# Reading a minibinder interface on a thiaminase-2/PQQC domain protein

The target is a thiaminase-2/PQQC domain-containing protein from the fish group Ostariophysi, possibly just one domain of it.

Target sequence: MRTVALVCFCLLYSSCTSSSLENILVDDVYELLWKNNIGIAYDTYGSEFLREMESGTLQAEKYINFTLQDINYLVKVTEMLREMSERVTEPEDVRDFLNGRYQSYKTFADSMIQQYFFKDQNLAIKETPAMEKYLSDYRTFMKDPLDFIVALLPCTRLWVWLANKMSIPQNSPYYTWKESNMYCHPEKYKPLLNKYLNTPDKVKRANDVFCTQMQNEYHFFTSSLVIDGFCTIIGNNEIKCYDKNVFINV

Starting 66-residue minibinder: MRDRSGFTVQFSRDGDTSNLRMAATNATDEDLERFAKRLRRFPDVIDVRPASDGDTRTVFVKFRRE

The predicted pose of the binder on its target:
Amino acid sequence: MRTVALVCFCLLYSSCTSSSLENILVDDVYELLWKNNIGIAYDTYGSEFLREMESGTLQAEKYINFTLQDINYLVKVTEMLREMSERVTEPEDVRDFLNGRYQSYKTFADSMIQQYFFKDQNLAIKETPAMEKYLSDYRTFMKDPLDFIVALLPCTRLWVWLANKMSIPQNSPYYTWKESNMYCHPEKYKPLLNKYLNTPDKVKRANDVFCTQMQNEYHFFTSSLVIDGFCTIIGNNEIKCYDKNVFINV
Amino acid sequence: MRDRSGFTVQFSRDGDTSNLRMAATNATDEDLERFAKRLRRFPDVIDVRPASDGDTRTVFVKFRRE
Repeated sequence: MRTVALVCFCLLYSSCTSSSLENILVDDVYELLWKNNIGIAYDTYGSEFLREMESGTLQAEKYINFTLQDINYLVKVTEMLREMSERVTEPEDVRDFLNGRYQSYKTFADSMIQQYFFKDQNLAIKETPAMEKYLSDYRTFMKDPLDFIVALLPCTRLWVWLANKMSIPQNSPYYTWKESNMYCHPEKYKPLLNKYLNTPDKVKRANDVFCTQMQNEYHFFTSSLVIDGFCTIIGNNEIKCYDKNVFINV
Repeated sequence: MRDRSGFTVQFSRDGDTSNLRMAATNATDEDLERFAKRLRRFPDVIDVRPASDGDTRTVFVKFRRE
């Protein structure tokens, strides 16, 4: 057991309210949020799930389950973006930004859904505890437009960083994940965040939000190594399992 | 019903294999075959069986477990 592992666990579980950013006003909050939380990005890069994806040893079942959780995430966050884009009327640049994110998420969610042979269908799968927490935290952050915009950033900034850092060959079945994420542009957040996160208290709050969502991303990846929530039915033609089921009857 | 678009997913384990059943309404045979082709690219996927029953398209996938 390493001392470093124990410290990382404490930071990931309880440390997003750290006072390390108290009374700090900076010119580039977009970069500060990343620099302060880059340790979580490296922990995520080092996760067994991503190590196995990069090396090609990840079991397809785990990747499919991860992708279904991600599609559910996209559908749910797209709906949150729809709500926020309708609710937020001022200032206009914040409203326009939220609407742009809504359109982008809607397009990406629709694309992912169609790649998985279903169409305009509600995906109702059992969320992992990590995904439940991630989406619940989003709902909390919807109370303030700036909190919500900060909360969205790790999904893009961490994933583009991971996709560009990972060495996945083009002939890998996992290359699609790298390719889908490596060309995203999280820097579009920079002007808005640097404009509106203009007091030490706002910066501290933004860091707490960003850290929380970076931790939620980490837990999304690490929880995806474990297949939980499948079960068989009483049926004669159905296969039995031991954990949990995820199925929706037609 | 028109709002009863459905997508079901069931994972299960059976000895040295794992199984996935995915079923959807309103999918086409072409959608199902495209998805099945992608699944066959994974080294641990040992069988992919598309099936159709009325408006329901189903894929049965068998995985090798470690």

All structures here are predicted, and each effect on binding is a computational judgment of the modelled interface, not a measurement.

The binder presents a helix, several strands and their loops. Its Met22, Ala24, Leu32, Phe35 and Val59 gather around target Phe117, which sits in a loop. Binder Val9, Leu20, Leu39 and Phe63 cover the target helix bearing Glu61, Ile64 and Leu68. Binder Phe42 lies against target Ala60, Tyr63, Pro173 and Tyr174.

Each mutant is built on the reference, the best design so far. Its mutations carry forward only if it becomes the new reference.

## 1. R13V/A27G

For binding to the target, R13V/A27G is predicted to be detrimental. Binder Arg13, in strand 1, rests on target Phe230, whereas the shorter valine only grazes Lys244. In a binder loop, Ala27 packs against target Phe117, but glycine merely brushes that region. Both mutations remove packing surface, which may outweigh a new contact between binder Arg57 and target Phe117. The starting design remains the reference.

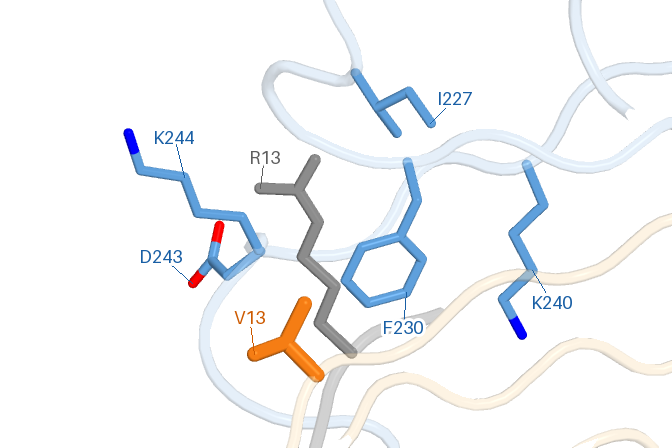
R13V near target Phe230 and Lys244, with the old side chain gray, the new one orange and target residues blue. Dashes in these pictures mark polar contacts in a single prediction; some don't hold up in repeat predictions, and the text doesn't count them.

## 2. F7L/F11R

Predicted affinity goes up for F7L/F11R. In the binder's opening loop, Leu7 keeps the phenylalanine's contacts with target Phe117, Phe118 and Leu123, though not Leu68. In strand 1, Phe11 lies across target Glu61, Asn65, Leu68 and Phe230. Arg11 still reaches Phe230 and forms a salt bridge with Glu61.

Pairing that carboxylate with a positive charge is a plausible source of the gain, but the loop may also contribute: binder Ser5 meets target Leu123 and Ala124, and binder Gly6 makes a backbone hydrogen bond with target Asn122. This mutant becomes the reference.

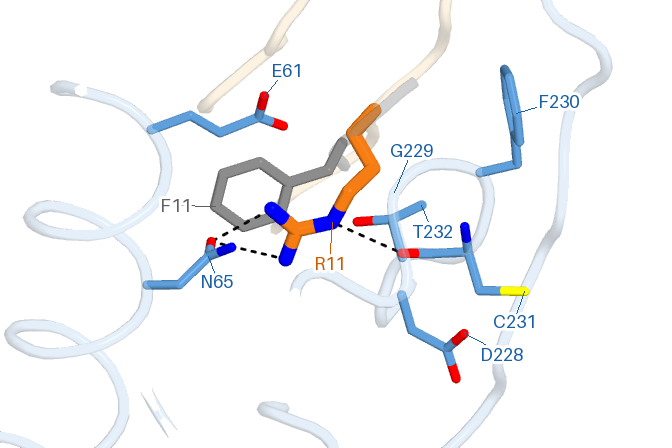
F11R among target Glu61, Asn65 and Phe230.

## 3. N19F/E66M

The N19F/E66M mutant is expected to bind about as well as the reference. Binder position 19, in strand 2, has no lasting target contact as either residue, and terminal position 66 only skims target Gln59 in both forms. Added hydrophobic surface seems to earn little when it has nothing to lie against. Binder Ser5 also loses its packing, and the reference stands.

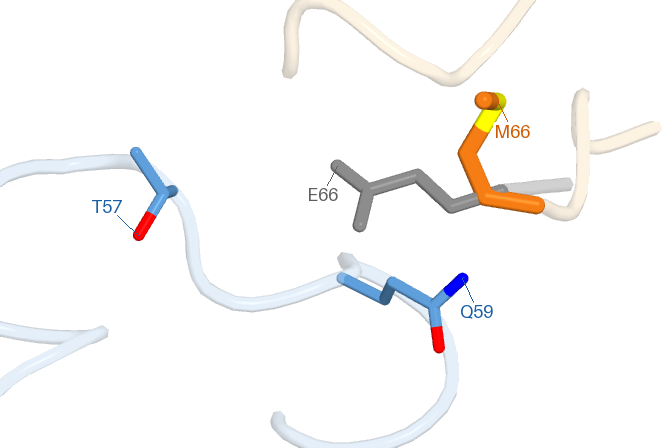
E66M beside target Thr57 and Gln59.

## 4. S18H/D31W

The S18H/D31W form is predicted to grip the target far less tightly. His18, in binder strand 2, preserves the serine's hydrogen bond to target Glu61. In the binder helix, Asp31 sits against target Phe117. Trp31 spreads over Tyr116, Phe117 and Phe118 and hydrogen-bonds to the backbone of Gln114 and Phe117.

However, the binder shifts, and its Ser5 and Gly6 lose their hold on the target. The bulky indole may be accommodated only at the expense of the wider fit, so more local contact need not mean a better interface.

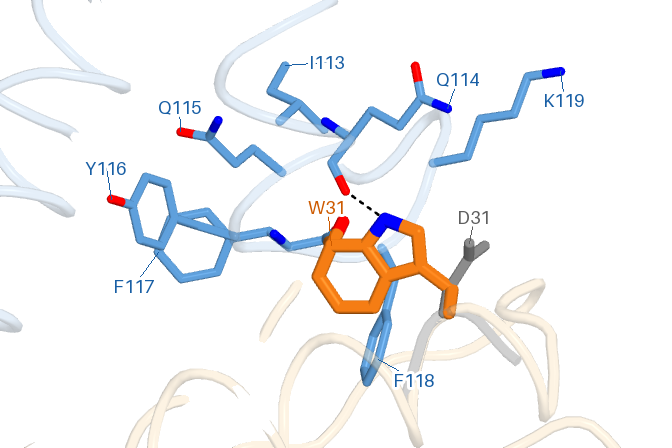
D31W against the target segment from Ile113 to Lys119.

## 5. D44I/F60L

Next to the reference, D44I/F60L is expected to bind far worse. Binder Asp44, in a loop, packs against target Gln59 and Ala60 and hydrogen-bonds to the Ala60 backbone. Binder Phe60, in strand 4, makes no persistent target contact. The mutant cannot be placed reliably on the target, so its contacts are unknown. Isoleucine lacks a polar side chain for hydrogen bonding, while shrinking Phe60 could disturb the binder's own fold.

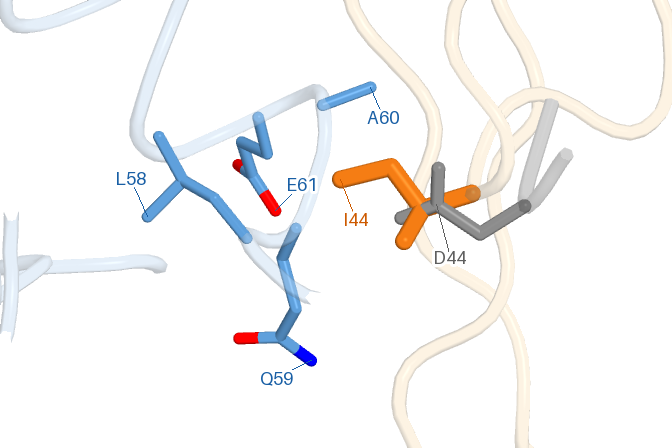
D44I near target Gln59 and Ala60, with the mutant laid onto the earlier design's pose.

## 6. R2S/M22V

In the prediction, R2S/M22V is strongly detrimental to binding. Arg2, at the binder's tip, has no stable partner, and serine only grazes target Asn122. Met22, in strand 2, packs against target Tyr116 and Phe117, whereas Val22 meets Phe118 instead. Binder Ser5 and Gly6 lose their contacts, and new ones, including a hydrogen bond from binder Arg38 to target Tyr116, do not compensate. A short, branched valine probably cannot fill the space that flexible methionine occupies.

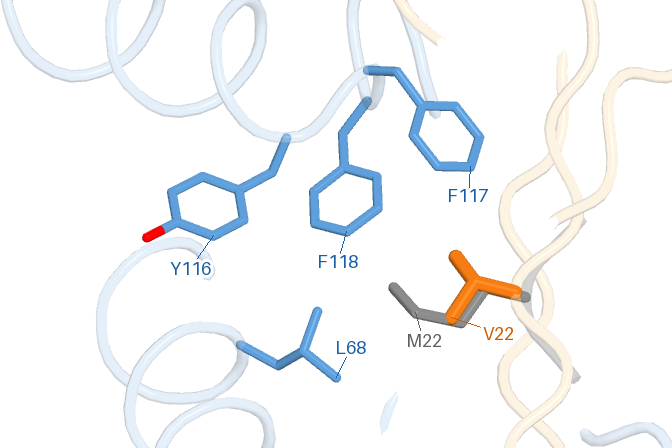
M22V near target Leu68, Tyr116, Phe117 and Phe118.

## 7. T8S/D44S

Computed affinity goes down for T8S/D44S. Thr8, in binder strand 1, just reaches target Ile233, and serine loses that touch. Binder Ser44 retains the hydrogen bond to the target Ala60 backbone but gives up the aspartate's packing on Gln59 and Ala60. Nearby, binder Pro43 gains contact with target Tyr174, while binder Arg41 loses its hydrogen bond to the target Ser172 backbone. The hydrogen bond at position 44 may not be enough to seat this loop.

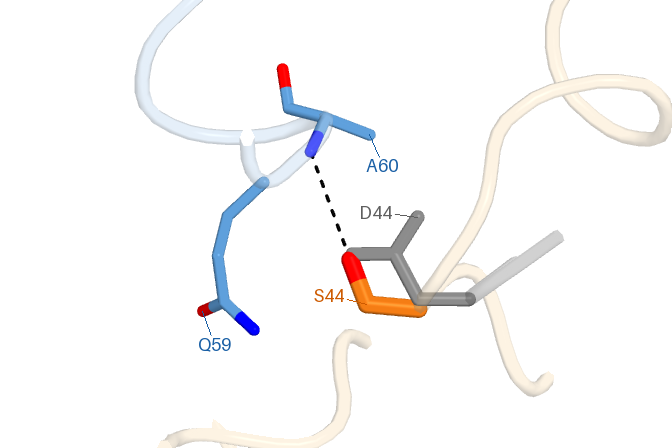
D44S beside target Gln59 and Ala60.

## 8. L20M/V61I

The L20M/V61I mutant is predicted to bind more strongly than the reference. Met20, in binder strand 2, packs on target Ile64 just as leucine does. In strand 4, binder Val61 has no regular target contact, while the larger isoleucine lightly touches Ile64. These conservative changes may fill the space around that hydrophobic residue more snugly, but the contacts explain little, and binder Ser5 even loses its packing. Both mutations carry forward in the new reference.

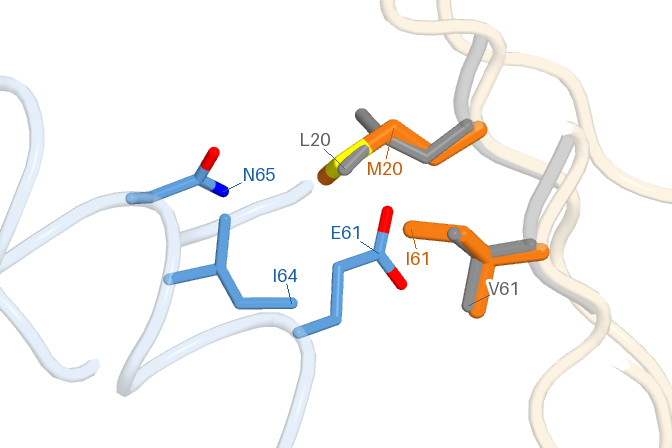
L20M and V61I near target Glu61, Ile64 and Asn65.

## 9. R38Q/F42V

As modelled, the R38Q/F42V form holds the target much less tightly. Arg38, in the binder helix, lies along target Gln115 and hydrogen-bonds to its backbone, while the shorter glutamine hardly reaches it. The ring of binder Phe42 spans target Ala60, Tyr63, Pro173 and Tyr174, but valine keeps only Ala60. Binder Arg41 also comes off target Pro173. Either the lost hydrogen bond or the vacated aromatic patch could account for the drop.

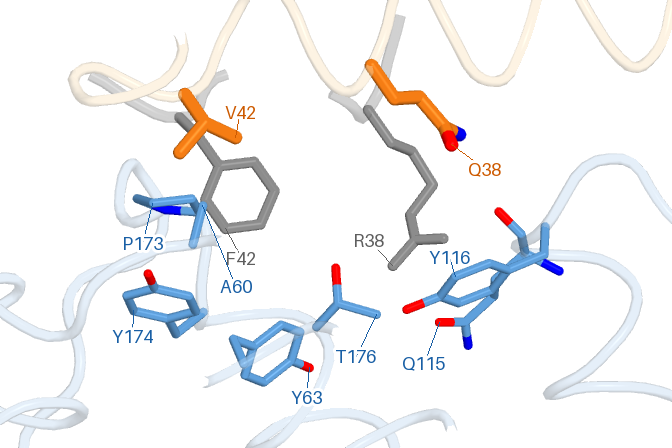
F42V and R38Q near target Ala60, Tyr63, Gln115, Pro173 and Tyr174.

## 10. V9F/F42V

Compared with the reference, V9F/F42V is predicted to bind far worse. In the reference, Val9 of binder strand 1 rests on target Leu68, and binder Phe42 fills the patch by target Tyr63 and Tyr174. No dependable pose emerges for the mutant. F42V recurs from mutant 9, which strengthens the suspicion that valine is too small there, although a phenylalanine at position 9 could also crowd target Leu68.

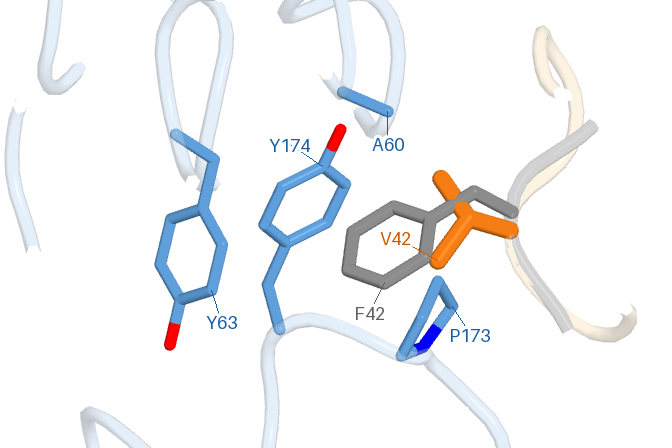
F42V near target Ala60, Tyr63, Pro173 and Tyr174, with the mutant laid onto the earlier design's pose.

## 11. R34Q/F35H

R34Q/F35H is computed to be highly detrimental to binding. Both positions lie in the binder helix. Arg34 hydrogen-bonds to the backbone of target Gln114, a link that glutamine loses. His35 still lies against target Tyr116 and Phe117, but its smaller, polar ring is probably a poorer partner for them than phenylalanine. The effects also spread: binder Asp31 loses a salt bridge to target Lys119, and binder Arg11 and Met22 leave target Ile227 and Leu68, respectively.

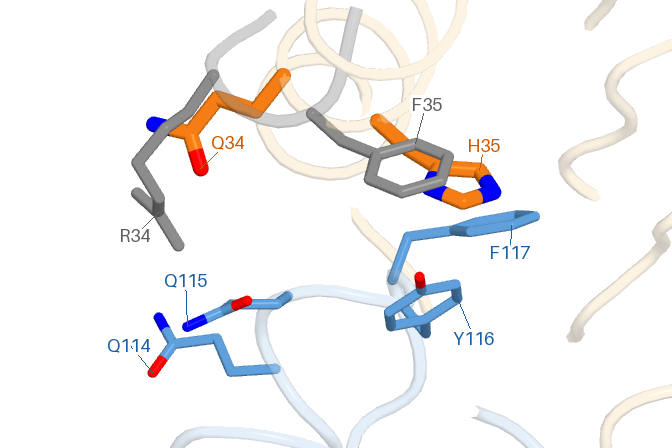
F35H and R34Q beside target Gln114, Gln115, Tyr116 and Phe117.

## 12. V9A/R41H

Predicted affinity falls sharply for V9A/R41H. Binder Val9 packs on target Leu68, whereas alanine meets Phe230 in a shifted pose. Arg41, in the binder helix, hydrogen-bonds to the backbone of target Asn171 and Ser172 and rests on Pro173. Histidine, with less reach, only brushes Pro173. Binder Leu7 also leaves target Phe117 and Phe118. Together with mutant 10, this suggests that position 9 suits a medium-sized side chain, though neither mutant isolates it.

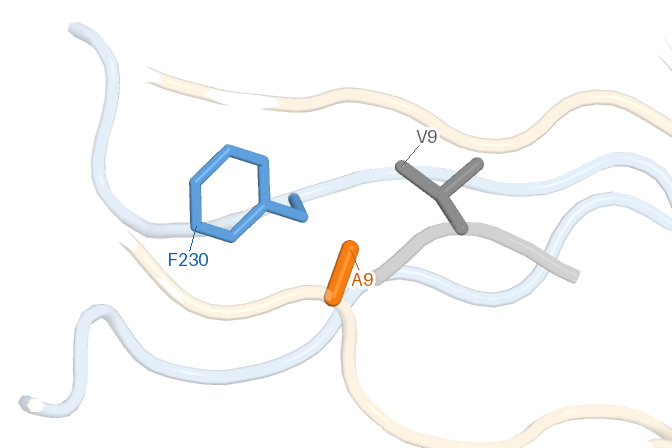
V9A near target Phe230, with the old binder laid onto the new pose.

## 13. F35V/D44T

The F35V/D44T mutant is expected to bind much more weakly than the reference. Binder Val35 keeps the phenylalanine's target partners, Tyr116 and Phe117, and adds Phe118, but the pose moves and binder Met22 leaves target Leu68 and Tyr116. The interface may be rearranging around the space left by the ring. Binder Thr44, like serine earlier, preserves the hydrogen bond to the target Ala60 backbone without the aspartate's packing.

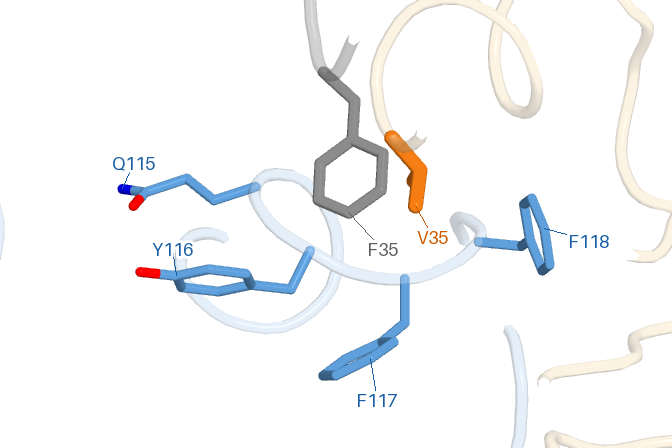
F35V against target Gln115, Tyr116, Phe117 and Phe118.

## 14. D31Y/R65K

The D31Y/R65K form is expected to grip the target less tightly. Binder Asp31 packs on target Phe117 and forms a salt bridge with Lys119. Tyrosine keeps Phe117 and adds packing and a hydrogen bond with Gln114, but cannot pair charges with the lysine. Near the binder's end, Lys65 loses the arginine's faint contact with target Gln59. As with tryptophan, an aromatic ring at position 31 seems to suit this site less well than a small acid.

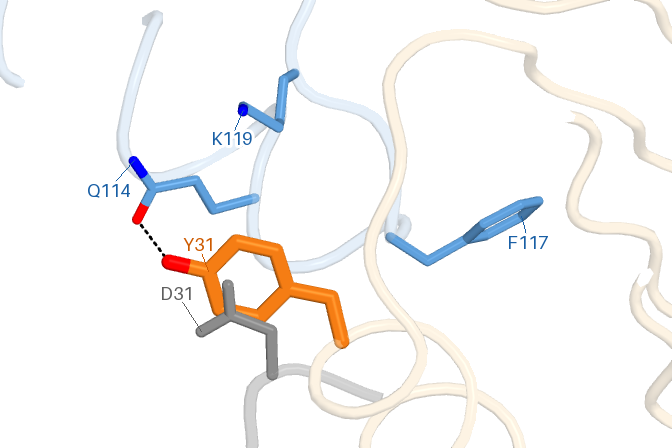
D31Y among target Gln114, Phe117 and Lys119.

## 15. G6R/F42M

Next to the reference, G6R/F42M is predicted to bind worse. Position 6, in the binder's opening loop, only skims the target around Asn122 as either residue. Binder Met42 keeps the phenylalanine's contacts with target Ala60, Tyr63 and Tyr174 but misses Pro173. Binder Leu7, Arg41 and Asp44 also lose some packing. The drop is smaller than in either mutant containing F42V, consistent with methionine replacing more of the ring's bulk, though the accompanying mutations differ.

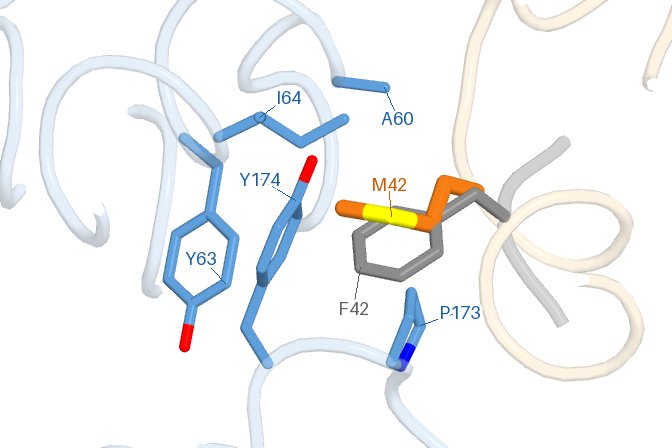
F42M among target Ala60, Tyr63, Ile64, Pro173 and Tyr174.

## The resulting design

The best design is mutant 8, which carries F7L/F11R/L20M/V61I. Its interface is confidently modelled, and it is predicted to bind better than the starting design.

Final sequence: MRDRSGLTVQRSRDGDTSNMRMAATNATDEDLERFAKRLRRFPDVIDVRPASDGDTRTVFIKFRRE

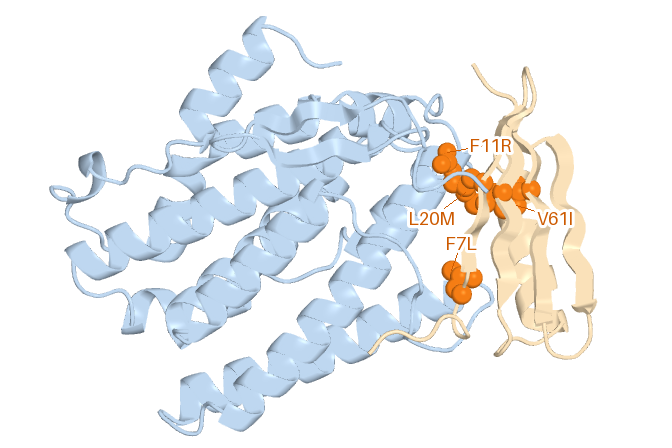
The final complex, with the target pale blue, the binder pale orange and side chains that differ from the start as orange spheres.

## What this target wants from a binder

Because the mutations come in pairs, preferences at single positions remain inferences. The predictions favor generous hydrophobic cover in three places. Binder Phe35 and Met22 lie against target Tyr116 and Phe117, with Leu7 also meeting Phe117. Binder Phe42 spans target Ala60, Tyr63, Pro173 and Tyr174. Along the target helix, binder Met20 and Phe63 cover Ile64, with Ile61 nearby, and a medium-sized Val9 meets Leu68.

Around these patches, the predictions favor well-matched polar side chains. Binder Arg11 pairs with target Glu61, and binder Asp31 with target Lys119. Binder Arg34, Arg38 and Arg41 have the length to reach the target backbone at Gln114, Gln115 and Asn171/Ser172, while binder Asp44 both packs and hydrogen-bonds at target Ala60.

The predictions disfavor shrinking binder positions 22, 35 or 42, shortening the helix arginines, replacing Asp44 and putting a large aromatic at position 31. New contacts are no reason to accept a mutation that displaces the rest of the interface.